# Shaping a nanobody against an NlpC/P60 protein

The target, an NlpC/P60 domain-containing protein from Gammaproteobacteria: MLFRALGLVGTPYRYGGNTPDSGFDCSGLIGYVYRDAAGIALPRSTRELISLRAPSVKREALQAGDLVFFATAGGGKVSHAGIYVGEGRFVHAPSSGGTVRLDSLSTAYWLKSYIDAKRVLSPDRLARTP

The starting nanobody: EVQLVESGGGLVQPGRSLTLSCAASGFTSNNPAAGWYRQAPGKQRELVAAIFQDFTFVIDSVRGRFTISRDNAKNSIYLQMNSLRPEDTALYYCARHDRRGGPSLGNFYWGQGTQVTVSS

The two are predicted to dock like this:
């Protein structure tokens, strides 16, 4: 999981994209990494991802692999998501960034927009795959 | 031809330190995700530490004891292992992602491993 997410940094952003060759949008990146690393099919949209029947995770209890969610357009409504990789960092495909990026949850922008996190896989399963 | 060569393993007493090294050659990526996995007898291989650019990560069971680092000039990564415990006994593998050509993103490469044994 972790190595696969980090290995995609620099891949072009593409609205509707969900493969390394075509590029990624935010939920397409998440779907690809989970399918590739764990064989899990996740919903395609950020609204469906935040609605998953998976435990919500408090910010201080984040672990690598957890999904992090943001309201980048304001109003508390989810509009963006990424994969937490540990040490306050996450991998995501922002539309404004041009490429898949590794960013920090502690920056003012991401801190203000952060709204939730979900744990889809146990830490043990994530540690067993690159 | 790509190679990953681990070294620095050995037999040590509990509480001692070891430094593992992994030299890489033949890779085309300039700043790949890389790290260390370990496999204890009868167990599945598990992640220990990862490094990418300025990002480093270690698993909770080794946090505060193990440190991963990289020397780009030597194309090498290292694992400093302090306060070793018997449960750290394992075969330690260097791992590296590389975006070598083709329609899919990169390959994931492993070395042969270096044995670390922590015993009285």
């Amino acid at each position: 999981m972790l190595f696969r997410a980090l290995g995609l940094v620099g891949t072009p952003y593409r609205y509707g994209g969900n493969t390394p060759d075509s590029g990624f949008d935010c939920s397409g990146l998440i779907g690809y990494v989970y399918r590739d690393a764990a064989g899990i099919a996740l919903p395609r949209s950020t609204r469906e991802l935040i609605s998953l029947r998976a435990p919500s995770v408090k910010r201080e209890a984040l672990q690598a692999g957890d999904l992090v969610f943001f309201a980048t357009a304001g109003g508390g409504k989810v509009s963006h998501a990424g994969i937490y990789v540990g040490e306050g960092r996450f991998v995501h495909a922002p539309s404004s960034g041009g490429t898949v990026r590794l960013d920090s949850l502690s920056t003012a922008y991401w801190l203000k927009s952060y709204i939730d996190a979900k744990r889809v896989l146990s830490p043990d399963r994530l540690a067993r795959t690159p | 031809e790509v190679q990953l060569v681990e070294s620095g393993g050995g037999l040590v007493q509990p509480g001692r330190s070891l430094t593992l090294s992994c030299a890489a050659s033949g890779f085309t990526s300039n700043n790949p995700a890389a790290g260390w996995y370990r496999q204890a007898p009868g167990k599945q291989r598990e992640l220990v530490a990862a490094i990418f650019q300025d990002f480093t990560f270690v698993i909770d069971s080794v946090r505060g004891r193990f440190t991963i680092s990289r020397d780009n000039a030597k194309n090498s990564i290292y694992l400093q292992m302090n306060s070793l415990r018997p449960e750290d006994t394992a075969l330690y593998y260097c791992a590296r992602h590389d975006r070598r050509g083709g329609p899919s993103l990169g390959n994931f490469y492993w070395g042969q491993g270096t044995q670390v044994t922590v015993s009285s």

Let's begin with the site. A target helix presents Phe3, Leu6 and Gly7 to the nanobody's framework and its binding loops, the CDRs. On one side, CDR2 covers target strand residues Val85, Gly86, Arg89 and Leu102. On the other, the framework meets the target's C-terminal end, from Ala127 to Pro130.

Nothing here is measured; every structure and outcome comes from a prediction model. Numbering is sequential along each chain and follows no antibody scheme. Each round mutates the best design so far and is compared with it.

## CDR2 and the surrounding positions

Round 1 combines Phe52Leu and Phe55Asp in CDR2 with Ala95Val at the base of CDR3. The variant ranks far lower, and we keep the starting design. The original rings share target Leu6 and Leu102, while Ala95 just grazes target Phe3. The variant cannot be placed reliably, so lost hydrophobic packing is only a plausible explanation.

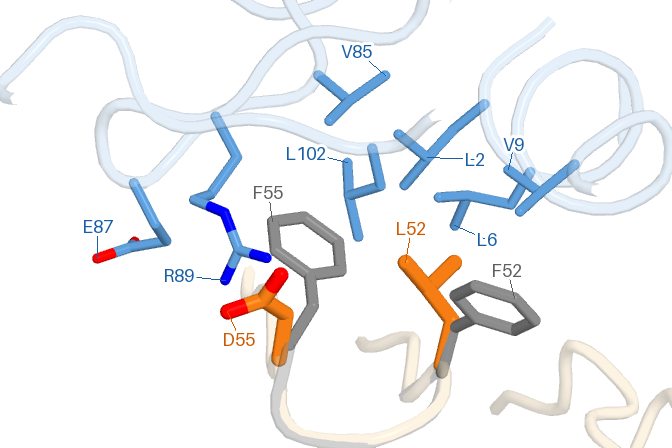
Phe55Asp and Phe52Leu, overlaid on the earlier pose, with old side chains gray, new ones orange, and target residues including Leu6, Arg89 and Leu102 blue. Each close-up shows one of several predicted models, with close polar atoms joined by dashes; the text counts only contacts that most of the models share.

Round 2 tries Ala50Tyr in CDR2, and predicted binding is weaker. Alanine rests against target Phe3. Tyrosine also reaches target Leu2 and Leu6 and hydrogen-bonds to the Val85 backbone. However, binder Asp54 loses its salt bridge to target Arg89, and binder Phe55 and Arg99 lose contacts too. The extra bulk may displace its neighbours.

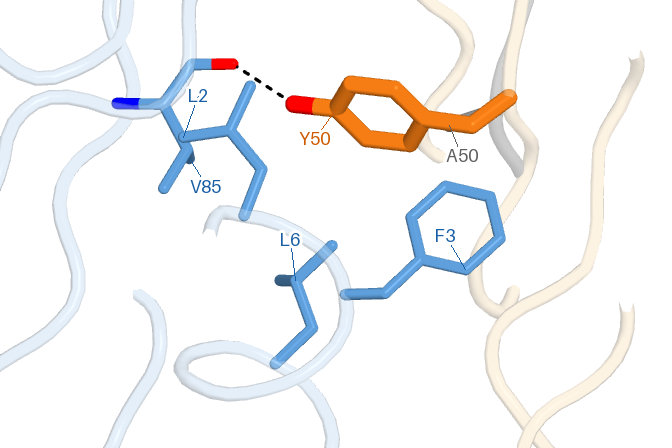
Ala50Tyr beside target Leu2, Phe3, Leu6 and Val85.

In round 3, Phe52Trp and Asp54Gln in CDR2 come with Arg99Gln in CDR3. This is expected to be a much weaker binder. It enlarges a ring seated on target Leu6, Val9 and Leu102, removes the charge paired with Arg89, and replaces a hydrogen-bond partner of Gly7 and Thr11. No trustworthy pose emerges, and we cannot apportion the blame.

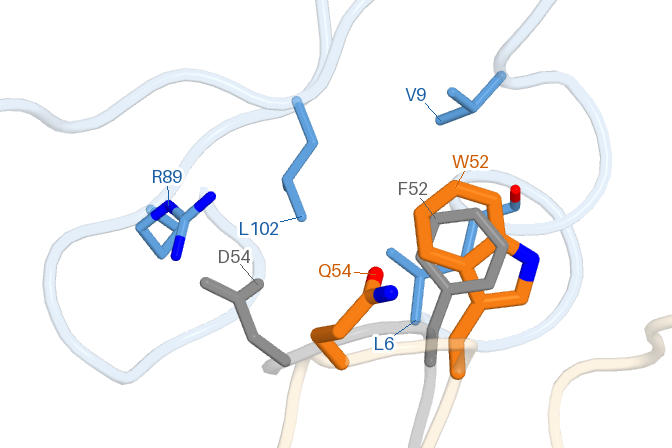
Phe52Trp and Asp54Gln with target Leu6, Val9, Arg89 and Leu102.

## CDR1 and CDR3 around the helix

Round 4 makes Leu105Val in CDR3, and the ranking is about the same. Neither side chain touches the target consistently, which may be why shortening it matters little. Binder Phe108 picks up target Arg4, but we stay with the starting design.

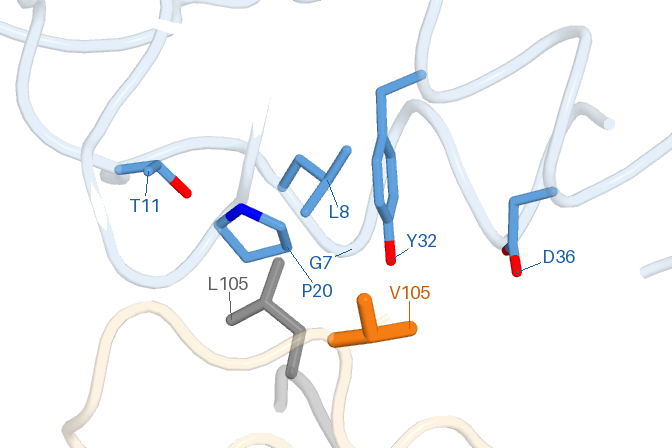
Leu105Val with target Gly7, Leu8, Thr11 and Pro20.

Round 5 brings Ala33Val to CDR1. It ranks higher and becomes the best design so far. Alanine touches target Leu6, whereas valine spans Phe3 and Leu6, about a helical turn apart. Its added methyl groups probably fill out this hydrophobic face. Meanwhile, binder Phe57 gains target Gly86, and binder Phe55 releases target Leu2.

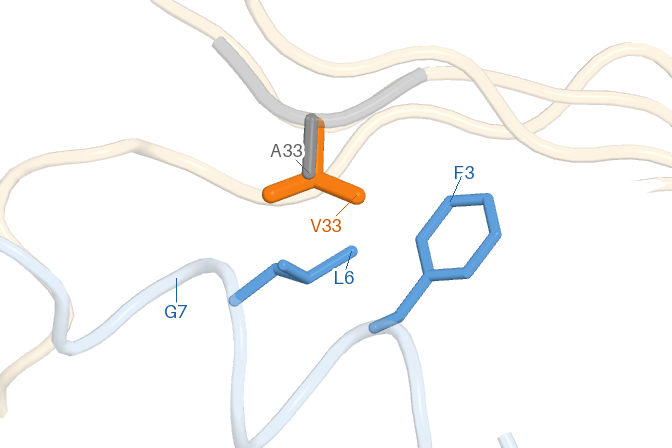
Ala33Val facing target Phe3, Leu6 and Gly7.

With His97Tyr in CDR3, round 6 gives stronger predicted binding, and we carry it forward. Histidine lies against target Gly7; tyrosine keeps that contact and extends to Phe3 and Arg4. Glycine leaves the helix surface open, and the larger side chain seems to cover it better.

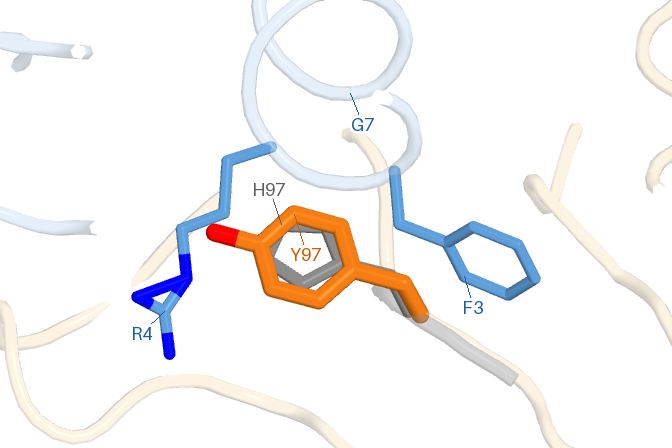
His97Tyr along target Phe3, Arg4 and Gly7.

Round 7, Ala34Leu in CDR1, leaves predicted binding essentially unchanged and is not kept. Both residues merely brush target Phe3, so the added bulk finds no new surface on the target.

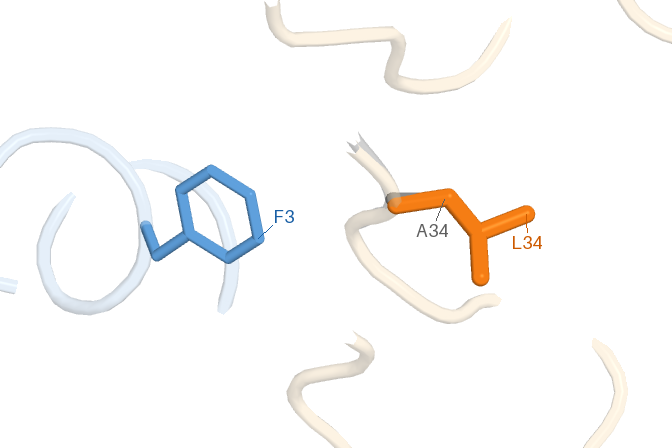
Ala34Leu near target Phe3.

## The CDR2 rings and the target's strands

Round 8 tests Phe52Met, which ranks worse. Methionine reaches the same target residues as the ring: Leu6, Val9 and Leu102. Binder Leu47 gains contact with target Phe3, but binder Asp54 loses its salt bridge. Perhaps a flexible chain supports the loop less well than a rigid ring.

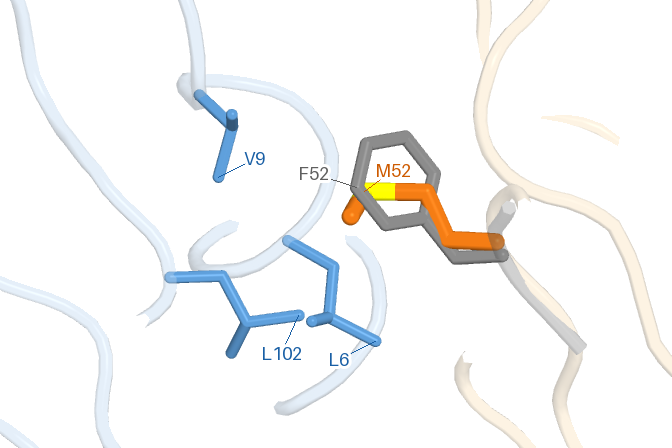
Phe52Met among target Leu6, Val9 and Leu102.

Round 9 makes Phe52Ile at the same position, and predicted binding is weaker. The shorter, branched chain holds target Leu6 and Val9 but misses Leu102. Although binder Val33 adds target Gly7, the Asp54 salt bridge disappears again. Hydrophobicity alone appears insufficient here, and Phe52 stays.

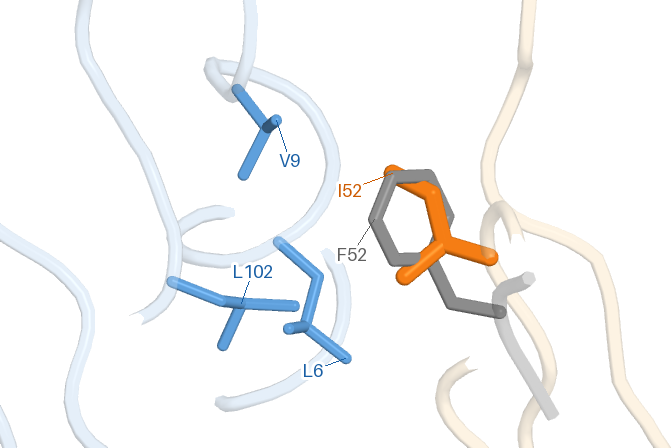
Phe52Ile with target Leu6, Val9 and Leu102.

Round 10 moves along the loop to Phe55Leu, and this variant ranks lower. Leucine retains target Leu6, Val85, Glu87 and Arg89 but gives up Gly86 and Leu102. A broad, flat ring probably bridges the helix and strands more completely.

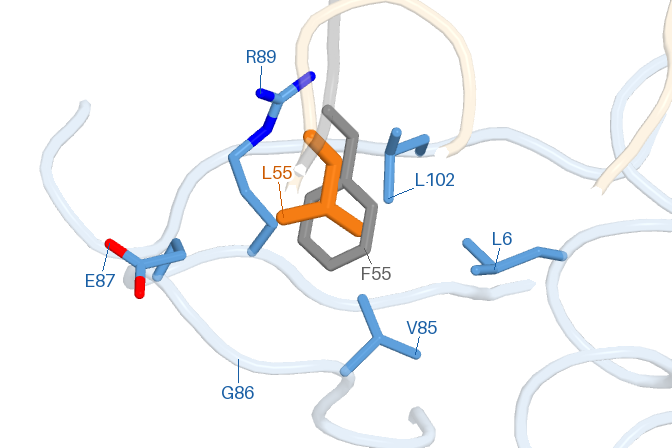
Phe55Leu against target Leu6, Val85, Gly86, Glu87, Arg89 and Leu102.

## Across the CDRs

In round 11, Arg99Met in CDR3 ranks about level, so arginine stays. In the best design so far, Arg99 no longer makes its original hydrogen bonds and only skims target Gly7, Val9 and Gly10. Methionine settles against target Leu8, apparently an even trade.

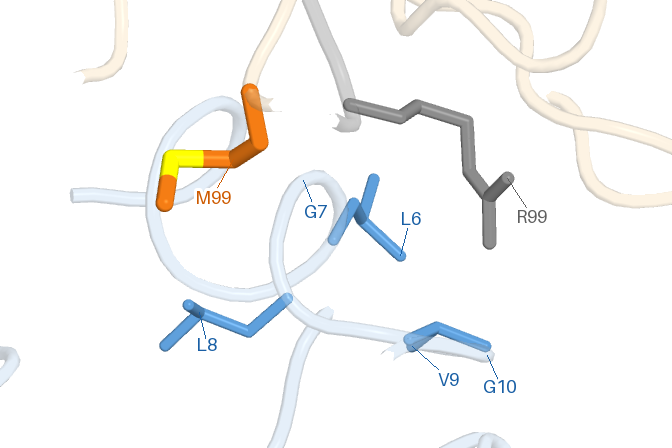
Arg99Met beside the target stretch from Leu6 to Gly10.

Round 12 joins Phe55Ile and Phe57Met in CDR2 with Tyr97Phe in CDR3. Predicted binding is far weaker. Ile55 keeps only target Arg89 and Leu102. Met57 leaves target Leu2, Ala64 and Gly86 and scarcely reaches Val85. In the framework, Gln44 loses its hydrogen bond to target Arg128, and binder Arg63 its salt bridge to target Glu87. Phe97 preserves the tyrosine's contacts, so suspicion falls on CDR2, though no mutation is isolated.

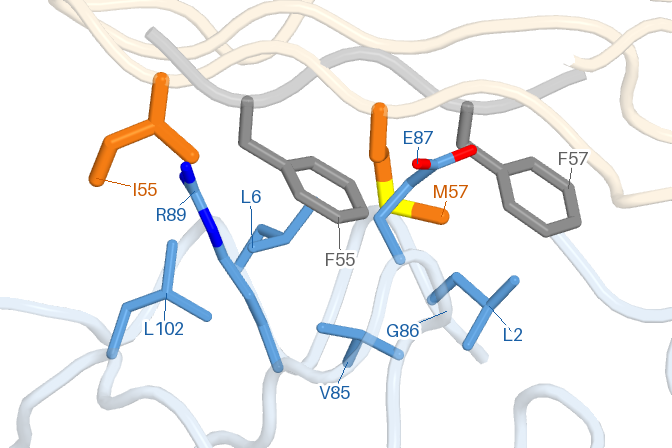
Phe55Ile and Phe57Met with target Leu2, Leu6, Val85, Arg89 and Leu102.

Round 13 introduces Val33Pro and Ala34Met in CDR1, plus Phe108Leu in CDR3. The result is expected to be a weaker binder. Proline keeps target Leu6 but exchanges Phe3 for Gly7, and Met34, like alanine, hardly meets Phe3. Leu108 holds target Phe3 and Pro130 but drops Arg4, while binder Phe55 loses target Gly86. Thinner coverage of the helix could explain the combined effect.

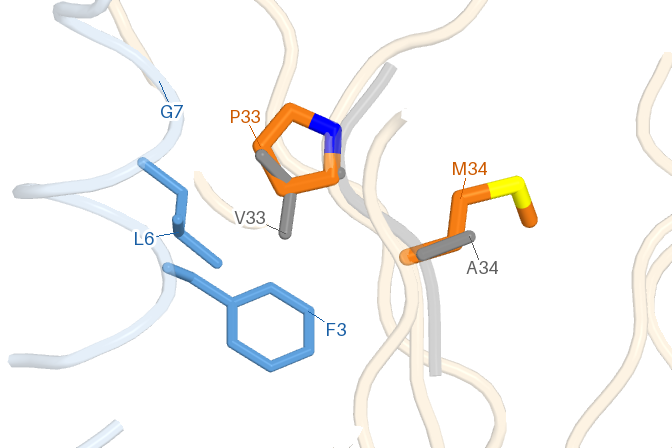
Val33Pro and Ala34Met near target Phe3, Leu6 and Gly7.

Round 14 takes Arg99Gln alone. The ranking hardly moves, and the mutation is left behind. Glutamine leans on target Gly7, which arginine only grazes. This hints that round 3 suffered from its CDR2 mutations, although Arg99 has different contacts in that background.

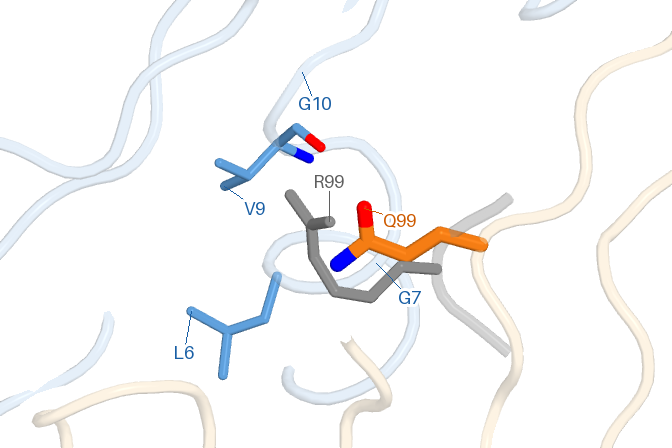
Arg99Gln with target Leu6, Gly7, Val9 and Gly10.

Round 15 combines Ala34Gln in CDR1 with Arg100Pro and Gly102Tyr in CDR3. It ranks better, and all three are carried forward. Where glycine has no lasting contact, Tyr102 lies against target loop residues Thr11, Pro12, Pro20 and Asp21 and hydrogen-bonds to the Asp21 backbone. Aromatic rings often pair well with prolines.

Its CDR3 neighbours join in: Arg99 hydrogen-bonds to the backbone of target Pro20, binder Leu105 touches that same proline, and binder Pro103 meets target Asp21. Binder Tyr97 does lose target Arg4. Position 34 still only brushes target Phe3, and position 100 has no stable contact before or after. Tyr102 is the visible contributor, but Pro100 may shape the loop, so the credit belongs to the set.

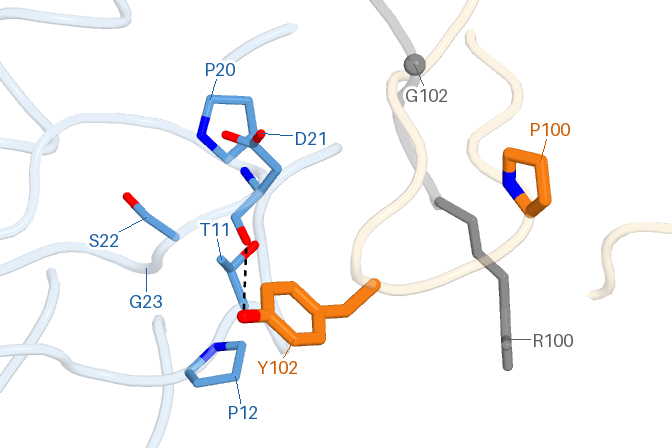
Gly102Tyr and Arg100Pro, with the old binder overlaid on the new pose, near target Thr11, Pro12, Pro20 and Asp21.

Round 16 returns to CDR2 with Phe55Glu, which ranks far worse. Glutamate forms a salt bridge with target Arg89 and keeps Leu102, but abandons Leu6, Val85, Gly86 and Glu87. Binder Asp54 loses its own bridge to Arg89, and binder Phe52 slips off Leu102. Despite new contacts nearby, the mutation seems to sacrifice broad packing just to swap one salt bridge for another.

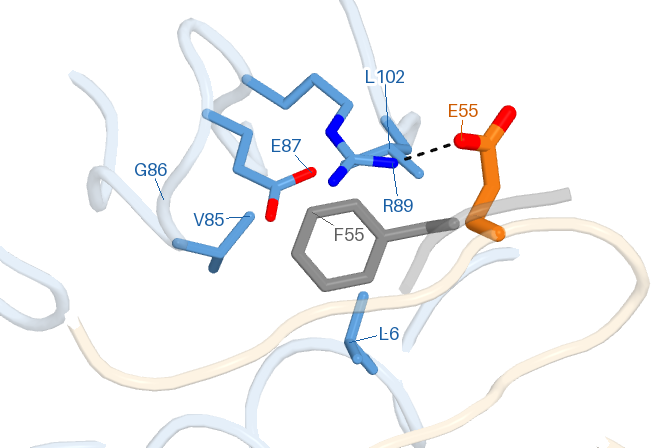
Phe55Glu among target Leu6, Val85, Gly86, Glu87, Arg89 and Leu102.

Round 17 tries Arg99Tyr in CDR3, and predicted binding is weaker. Arginine now hydrogen-bonds to target Thr11 and the Pro20 backbone; tyrosine rests on Leu8 instead. Binder Tyr97 regains target Arg4, but binder Tyr102 loses target Thr11, Pro12 and its hydrogen bond to Asp21. Why the difference from methionine and glutamine? Arginine may matter more once CDR3 engages this loop, or the ring may simply crowd it.

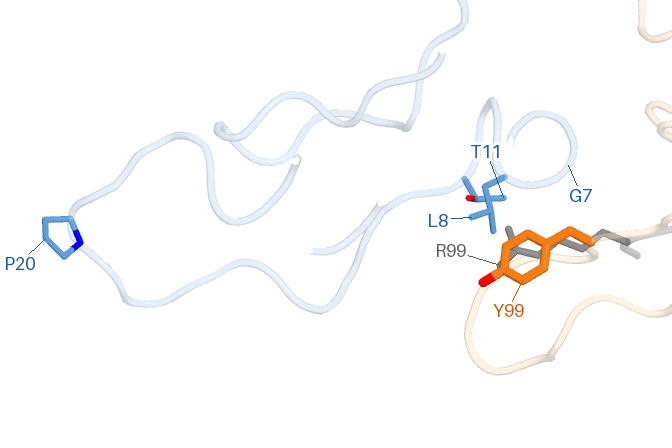
Arg99Tyr near target Gly7, Leu8, Thr11 and Pro20.

## The whole interface

The best design overall comes from round 15 and carries Ala33Val, Ala34Gln, His97Tyr, Arg100Pro and Gly102Tyr. It ranks far higher than the start, with a confidently predicted interface.

Its sequence: EVQLVESGGGLVQPGRSLTLSCAASGFTSNNPVQGWYRQAPGKQRELVAAIFQDFTFVIDSVRGRFTISRDNAKNSIYLQMNSLRPEDTALYYCARYDRPGYPSLGNFYWGQGTQVTVSS

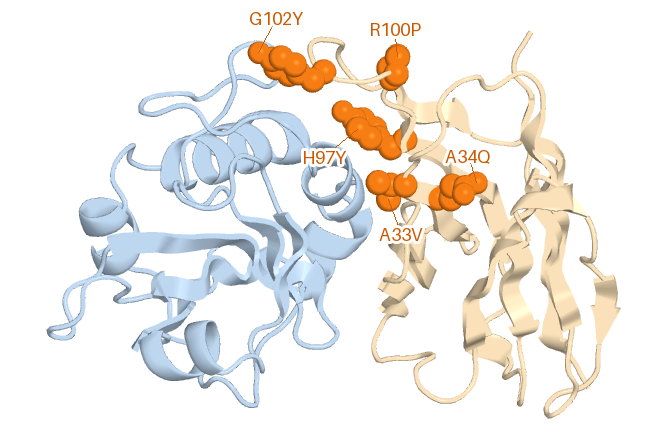
The final complex, with the target pale blue, the binder pale orange and side chains that differ from the start as orange spheres.

So what does this target want? Along its helix, the predictions favor hydrophobic coverage of the appropriate size: valine at binder position 33, tyrosine at 97 and a small alanine at 50. Toward its strands, they favor phenylalanines at 52 and 55, with Phe57 alongside and Asp54 paired with target Arg89. At the target loop around Pro20, they favor Tyr102 supported by Arg99, in a design that also has Pro100 and Gln34. Framework residues Tyr37, Gln44, Leu47 and Trp110 meet the target's C-terminal end, though no round tests them.

The predictions argue against aliphatic replacements for the CDR2 rings, a negative charge at 55, and tyrosine at 50 or 99. They favor mutations that extend the interface while leaving the CDR2 packing and its salt bridge in place.